# Designing a minibinder against archemetzincin

The target is archemetzincin from Candidatus Bathyarchaeota archaeon.

Target sequence: MIGLKDEVAAFLEDLKLHLKRIFPLADVGVVRVSISPLEKAYTPSRGQYNSTILLSLLKDELEGVEADRILAITSVDLYAQGLNFVFGEAQFPGRIALISLCRLKPEYYGEEDGELFKSRIRKEAVHELSHTLGLAHCPTLTCVMHFSNSIYDTDRKDDKPCQICYKTLWRALGE

Starting binder: MIKRYLIRVKNKKGREVEADLYVPKEYFTEEEIKELIKVAKRKLEKYDKDKLPLGIKLIVEAEIQ

Predicted complex (target, then binder):
Amino acid sequence: MIGLKDEVAAFLEDLKLHLKRIFPLADVGVVRVSISPLEKAYTPSRGQYNSTILLSLLKDELEGVEADRILAITSVDLYAQGLNFVFGEAQFPGRIALISLCRLKPEYYGEEDGELFKSRIRKEAVHELSHTLGLAHCPTLTCVMHFSNSIYDTDRKDDKPCQICYKTLWRALGE
Amino acid sequence: MIKRYLIRVKNKKGREVEADLYVPKEYFTEEEIKELIKVAKRKLEKYDKDKLPLGIKLIVEAEIQ
Repeated sequence: MIGLKDEVAAFLEDLKLHLKRIFPLADVGVVRVSISPLEKAYTPSRGQYNSTILLSLLKDELEGVEADRILAITSVDLYAQGLNFVFGEAQFPGRIALISLCRLKPEYYGEEDGELFKSRIRKEAVHELSHTLGLAHCPTLTCVMHFSNSIYDTDRKDDKPCQICYKTLWRALGE
Repeated sequence: MIKRYLIRVKNKKGREVEADLYVPKEYFTEEEIKELIKVAKRKLEKYDKDKLPLGIKLIVEAEIQ
């Protein structure tokens, strides 16, 4: 319990600092919210939650949260239609992004590496939050907006947008 | 290399607002950076709240049961 709480605090602080460095004029806070059971998104035969359904349910549950953008972070495994799993999904454009820690954890692959865990969280968070701001996937393999088919793709890319996507991000915020 | 610029302006309500603007220097010329700073300042000056224009909230306890 104490170790898990400290682990969560460590990656949240790292993530907050990173998001402030990436998103211009951003104020980043953390909110602890009790959310109603979202069993409607669960698919028993897969042992996974449908991320698109989960996003829709979260939209209703988080309506009262005062924020321009919300990143929901969950520990459960996600899939989307046509995919065996996803690391996250976002409203595009919209208000809510969702990421899952399940397959970002080095332990999922039989490893231990706290810095790698934090690095993966940064990348997925920036990716999904950028979608809420209207950024599409990028063909540049090292851009954070490149689509990851596996954890290898995530580990290969940077934790920031490439030049083109960064300029797009600025235009989205300058409106 | 990401460079940090501190921006201080009075917002639409006349209140002092402070922001850090981080710019990947390799992506922009010095002239382009000056323009980004001007855009950021104008955005803050016209914003009618005492906080930054992009409020992001992280929700970690979004548990699925």

Nothing here comes from a measurement; every structure and every effect on binding is predicted.

## The third strand and its flanks

How would you rate I59L, in the binder's third strand: does it help, hurt or stay neutral?

Result: Neutral, by prediction. Isoleucine rests against target V33, L62 and I70. Leucine keeps the first two, trades I70 for V31, I35 and A72, and preserves the backbone hydrogen bonds to target L71 and I73. Either shape seems to suit this hydrophobic patch. The starting design remains the parent, the best design so far, on which the next swap is made.

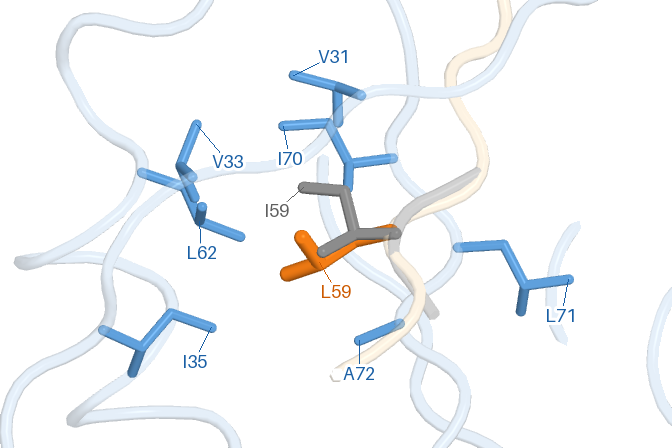
I59L beside target V31, V33, I35, L62 and I70, with the old side chain gray, the new one orange and the target's residues blue. These views use one predicted model apiece and draw its polar contacts as dashes; the description keeps to bonds found in a majority of the models.

Is Y22L, in the binder's second strand, bad news for binding?

Result: Yes, it is predicted to be bad news. Tyrosine lies against target K20 and R21, and its backbone hydrogen-bonds to target Y166. Leucine retains only the R21 contact. A broad ring probably covers these long, basic side chains better than a short, branched group can.

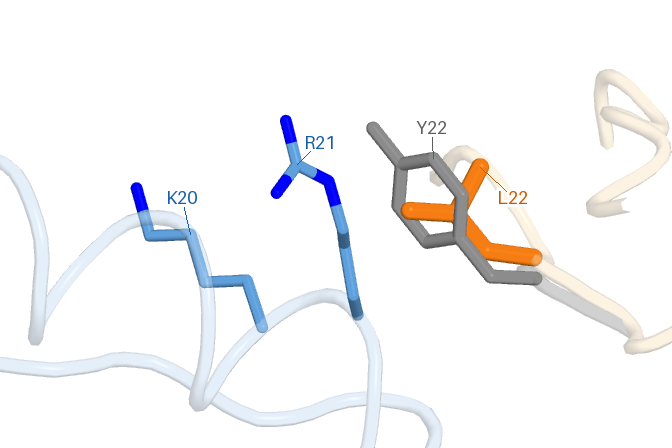
Y22L next to target K20 and R21.

Could K43Y, in the binder's helix, weaken the interaction?

Result: Yes, it is expected to weaken it. Lysine touches target L25 and donates a hydrogen bond to the backbone of target L173. Tyrosine contacts both residues but loses the bond, which suggests that the flexible amine offers something here that a ring does not replace.

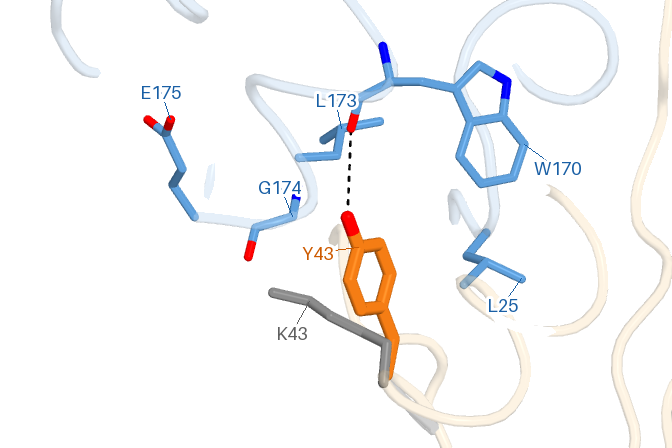
K43Y with target L25, W170 and L173.

Does G55P, early in the binder's third strand, improve binding?

Result: No, predicted binding gets worse. Glycine makes backbone hydrogen bonds with target D68 and R69. Proline still pairs with both and adds packing against target A67 and D68, but gives up a further bond to D68. Its rigid ring and missing backbone NH may account for the cost.

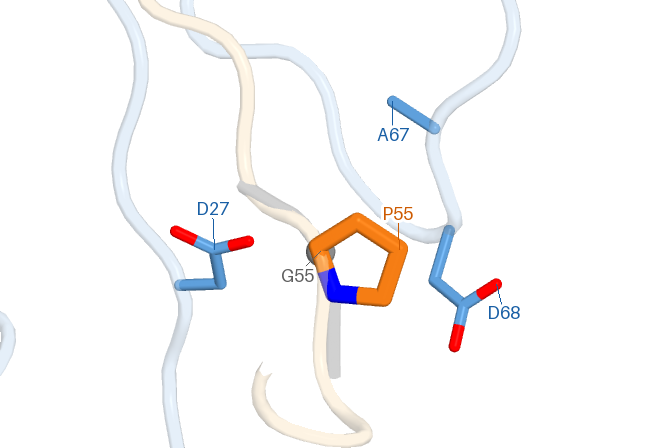
G55P near target D27, A67 and D68.

How would you summarise the effect of L52M, in the binder loop leading into that strand?

Result: Essentially unaltered binding is predicted. Both side chains sit against target L25, A26 and D27, and methionine adds a hydrogen bond from its backbone to D27. The two similarly sized hydrophobic residues appear to do the same job, and the parent keeps leucine.

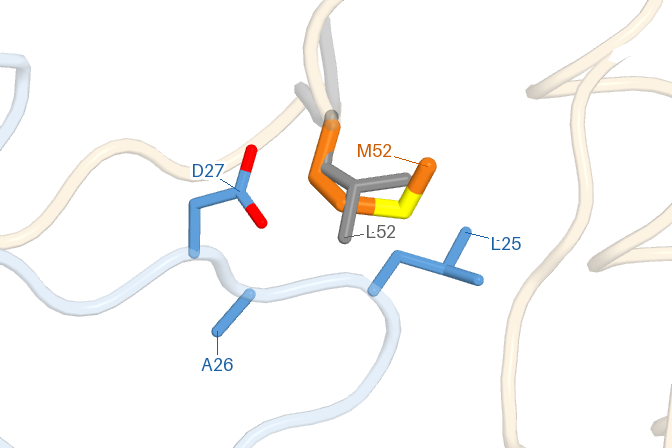
L52M alongside target L25, A26 and D27.

Which tag fits I56Q, in the binder's third strand: better, worse or tie?

Result: Worse, by a large computed margin. Isoleucine nestles against target F23, V28 and L129 while its backbone pairs with target D27 and G29. With glutamine, the binder shifts on the target, that packing disappears, and position 56 bonds to target D68 and R69 instead. A polar amide is probably a poor match for the hydrophobic site that helps keep this strand aligned.

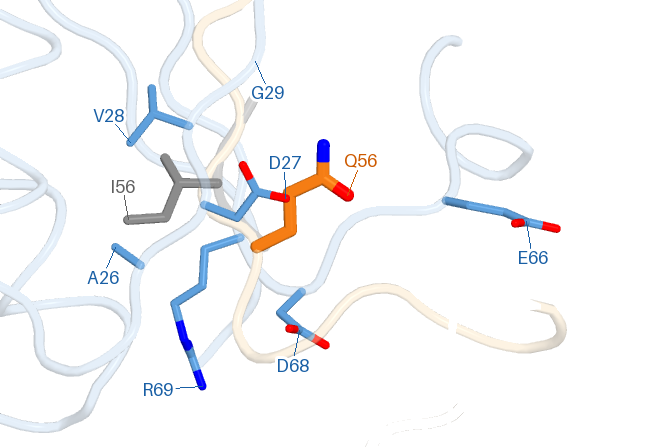
I56Q with target D27, V28, G29, D68 and R69.

Does L54W, at the start of the same strand, help, hurt or make no difference?

Result: It hurts predicted binding. Leucine touches target A26 and L173 and pairs with the backbone of target L25 and D27. Tryptophan also reaches target F23, D68 and R69 and hydrogen-bonds to the backbone of target P24, but the L25 pairing is lost. The double ring may win its extra contacts by pushing the strand out of place.

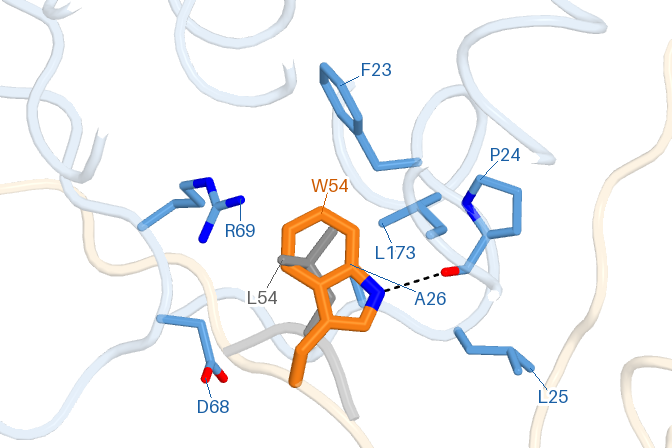
L54W among target F23, P24, L25, A26, R69 and L173.

Back at the binder's glycine, should we take G55A as bad news?

Result: No, the prediction is neither good nor bad. Alanine preserves all of glycine's hydrogen bonds to target D68 and R69. Set beside the proline step, this suggests that a methyl group fits as long as the backbone can bond normally. The parent keeps glycine.

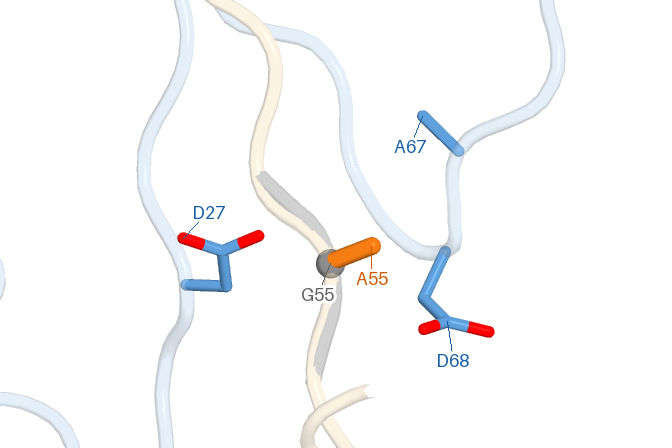
G55A near target D27, A67 and D68.

Could F28L, in the loop before the binder's helix, loosen its hold on the target?

Result: Unlikely; the modelled interaction stays similar. Phenylalanine leans on target Y166 and K167, whereas leucine only grazes them. That packing apparently contributes little, though trimming it brings no gain and the swap is not kept.

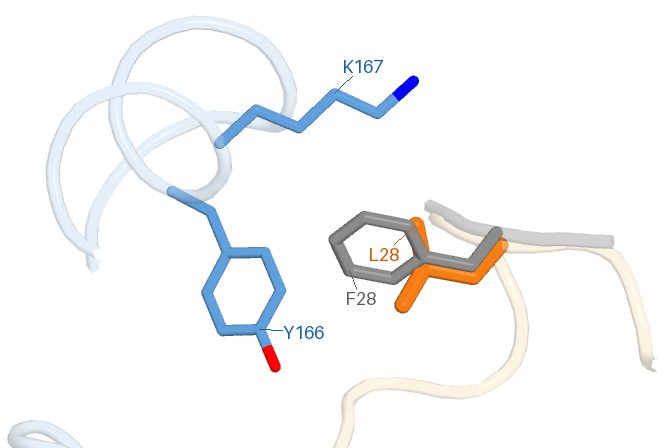
F28L facing target Y166 and K167.

Does L58W, midway along the binder's third strand, improve binding?

Result: No, predicted binding becomes far worse. Leucine sits among target L12, L15, V28, V30 and L71. Tryptophan keeps these and the backbone pairing, and extends to target K16, L19 and I73. Elsewhere, binder Y22 loses target K20 and Y166, and binder A40 loses target W170. Overfilling a site that leucine already fits is a plausible cause: touching more residues need not mean fitting better.

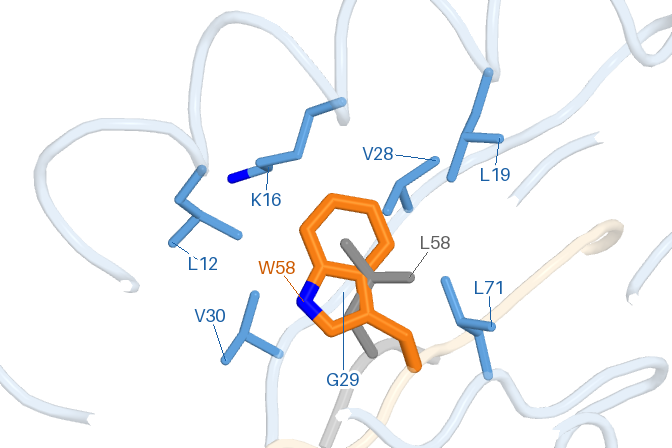
L58W among target L12, K16, L19, V28, V30 and L71.

## The first strand

How would you sum up the consequence of I2W, in the binder's first strand?

Result: Enhanced binding is predicted, and this variant becomes the parent. Isoleucine hardly reaches target R21, while tryptophan lies against target R21, I22, K160 and Y166. The large ring seems to cover surface that was going unused. Binder Y22 and A40 lose the same contacts as in the previous step, so those losses alone cannot explain either outcome.

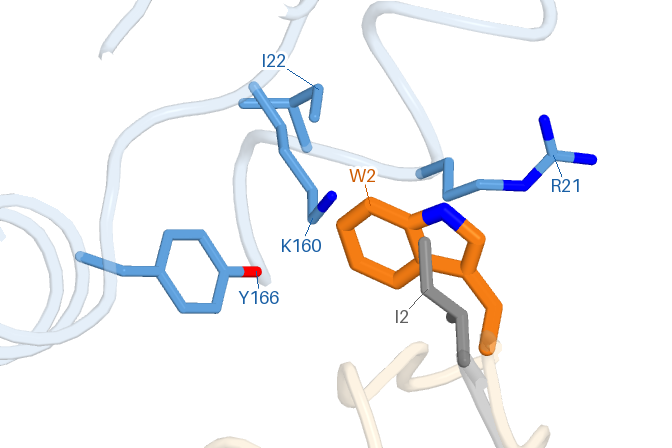
I2W with target R21, I22, K160 and Y166.

## The entrance to the third strand

With W2 in place, would you tag P53H, in the binder's loop, as better, worse or a tie?

Result: Worse, in the prediction. Proline and histidine both touch target L25, but after the swap binder L44 and L52 lose contact with it, and binder I56 loses target V28. Proline's stiffness may hold the loop in a shape that positions its neighbours.

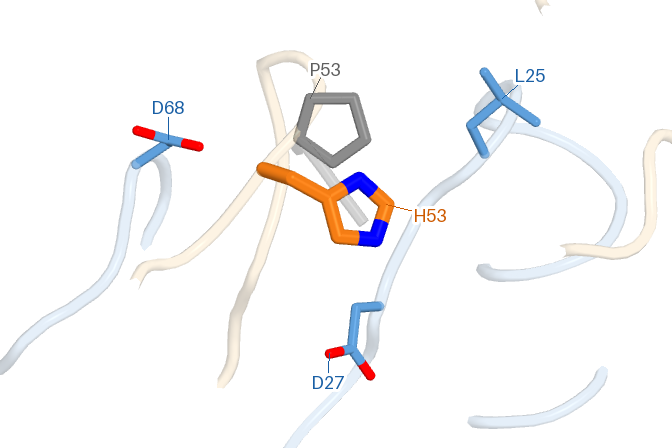
P53H beside target L25, D27 and D68.

How do you rate L54F, one position along the binder: helpful, harmful or neutral?

Result: Helpful to predicted binding, so the parent now carries I2W/L54F. Phenylalanine retains leucine's contacts with target A26 and L173 and adds target F23, D68, R69 and L133. Unlike tryptophan, it also preserves backbone pairing with both L25 and D27 of the target. A single ring appears to fill the pocket without disturbing the strand. Farther along, binder V60 gains backbone bonds to target V31 and V33.

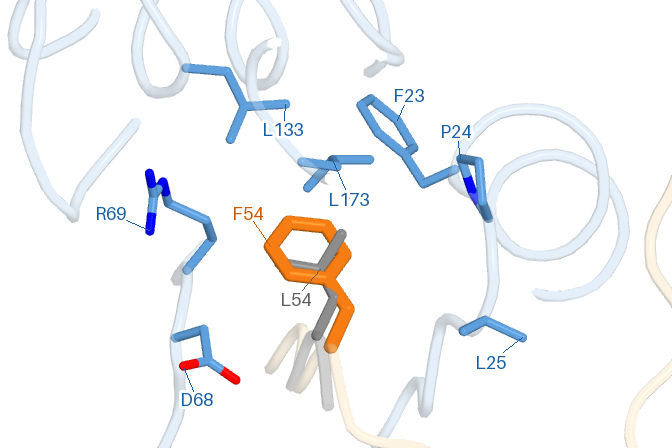
L54F among target F23, L25, D68, R69, L133 and L173.

Is F54G, at the same binder position, bad news?

Result: Yes, very bad news for computed binding. Glycine only brushes target D27 and D68. The ring's packing is gone, as is the backbone pairing with target L25 and D27, and binder L44 and L52 come away from target L25. The side chain here probably anchors the surrounding stretch as well as filling its own pocket.

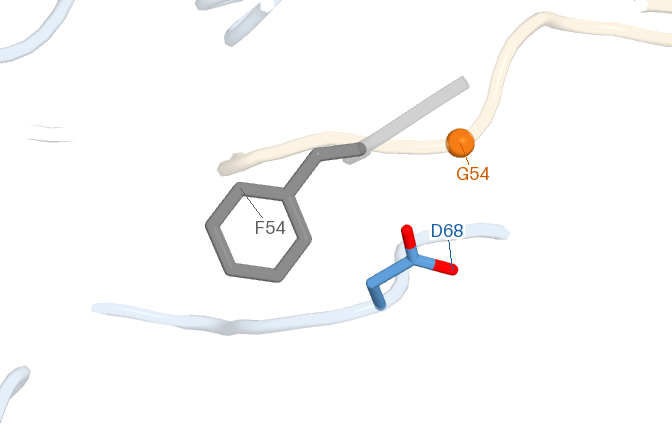
F54G near target D68, with the old binder laid onto the new pose.

## The far end of the third strand and the tail

Could the binder swap I59F weaken the interaction?

Result: Unlikely; it is predicted to stay similar. In this parent, isoleucine's side chain touches only target I70. Phenylalanine adds target V31, V33, L62 and V65 with the same backbone pairing, while binder E61 loses its bonds to target S75. As with leucine earlier, the position seems tolerant of different hydrophobic shapes. The parent keeps isoleucine.

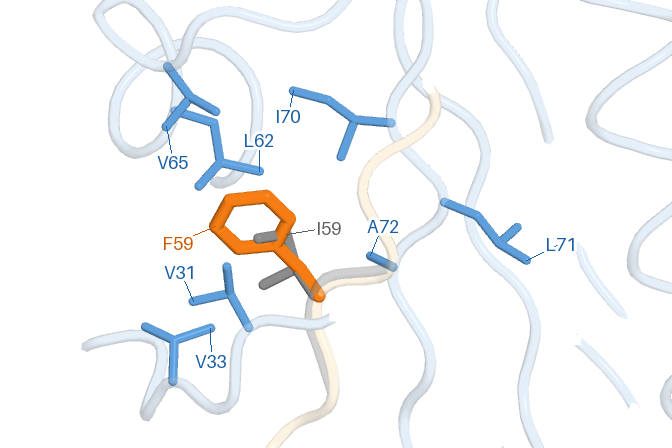
I59F against target V31, V33, L62, V65 and I70.

Does E61I, at the end of the binder's third strand, improve binding?

Result: No, it makes modelled binding worse. Glutamate touches target I35 and T74 and hydrogen-bonds to target T74 and S75, with a further bond from its backbone to target R32. Isoleucine loses these, keeping the backbone pairing with target I73 and touching the target's L58. A hydrocarbon side chain cannot accept hydrogen bonds, which likely explains the decline.

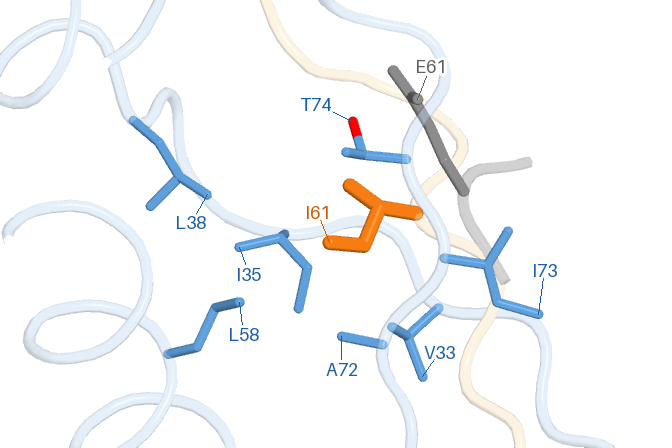
E61I with target I35, L58, I73 and T74.

How would you summarise V60L, the binder's preceding position?

Result: Predicted binding is about unaltered, and valine stays. Valine contacts target L12 and R32 and pairs with the backbone of target V31 and V33. Leucine keeps only the L12 contact and the V31 pairing. Those may be enough, although the contacts do not show why the losses cost so little.

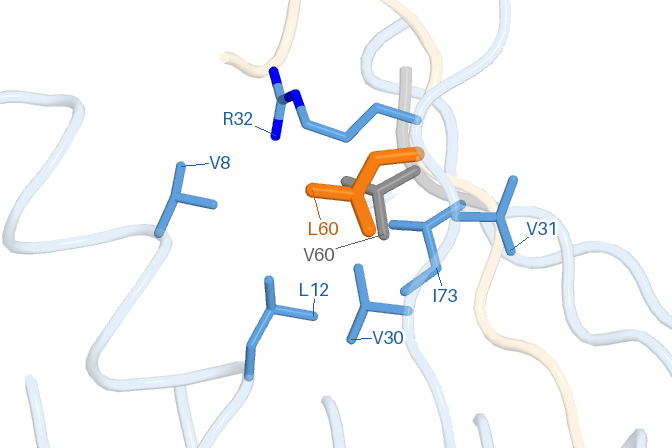
V60L near target V8, L12, V31 and R32.

## The two ends of the binder's final stretch

Returning to the start of the third strand, which tag goes on F54W: better, worse or tie?

Result: Far worse, by prediction. Tryptophan keeps most of phenylalanine's partners but loses target L133 and the backbone pairing with target L25, bonding instead to the backbone of target P24. Binder V60 and E61 also lose contacts. The same exchange of hydrogen bonds appears with L54W, supporting the idea that this pocket has a limit on size or shape.

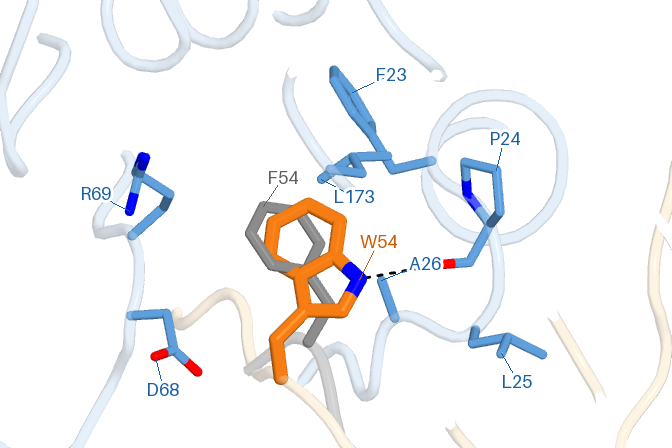
F54W among target F23, P24, L25, A26, R69 and L173.

Does I64M, in the binder's tail, help, hurt or leave things as they are?

Result: It is predicted to be neutral, and the parent is unchanged. Isoleucine lies against target F11, I73, T74, S75 and L101, with a backbone hydrogen bond to target R32. Methionine makes no lasting contact at all. The contacts do not explain the tie; perhaps the tail is only loosely held to begin with.

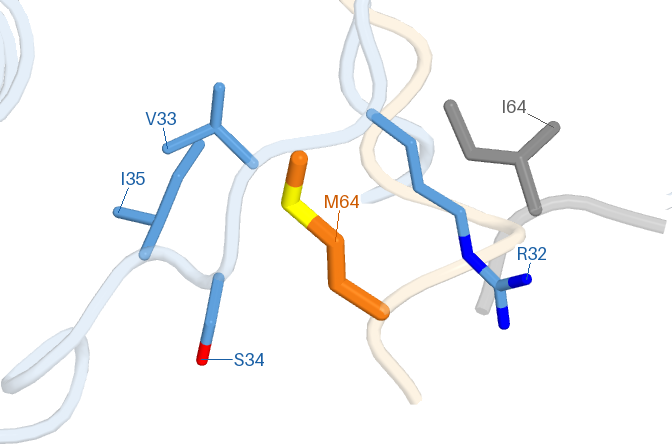
I64M near target R32, V33, S34 and I35, with the old binder laid onto the new pose.

## The whole interface

The best design carries I2W/L54F, and its predicted binding is far better than that of the starting design, with a confidently modelled interface.

Final binder: MWKRYLIRVKNKKGREVEADLYVPKEYFTEEEIKELIKVAKRKLEKYDKDKLPFGIKLIVEAEIQ

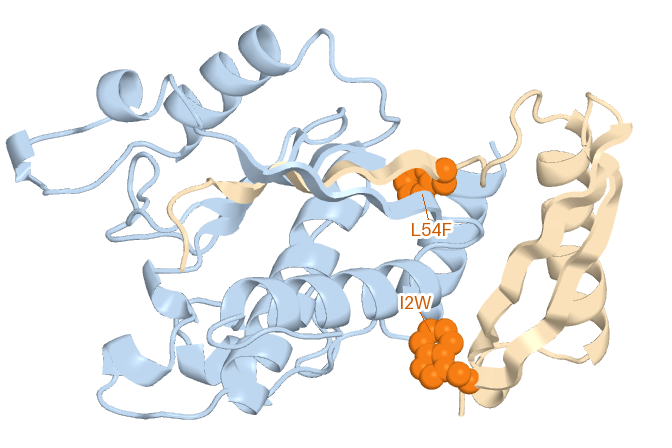
The final complex, with the target pale blue, the binder pale orange and the side chains changed by I2W/L54F as orange spheres.

So what does this target want from a binder? The predictions favor a strand, binder positions 54 to 61, whose backbone pairs with target L25 to V33 on one side and D68 to I73 on the other. Its most sensitive side chains are hydrophobic and closely sized. Position 54 does best with phenylalanine, ahead of leucine and well ahead of glycine or tryptophan. Position 56 prefers isoleucine to polar glutamine, and 58 prefers leucine to bulky tryptophan. Position 55 accepts glycine or alanine but suffers with proline, and 61 favors a hydrogen-bonding glutamate over isoleucine.

Around that strand, the predictions favor tryptophan at binder position 2, tyrosine at 22, lysine at 43 and proline at 53. Binder positions 28, 52, 59, 60 and 64 tolerate the hydrophobic alternatives tried, without gaining from them. Added bulk is favored where it appears to fill free space, as with W2 and F54. What to avoid is emptying or crowding the strand's pockets, putting a polar group into them, or disturbing the backbone hydrogen bonds at the strand's entrance.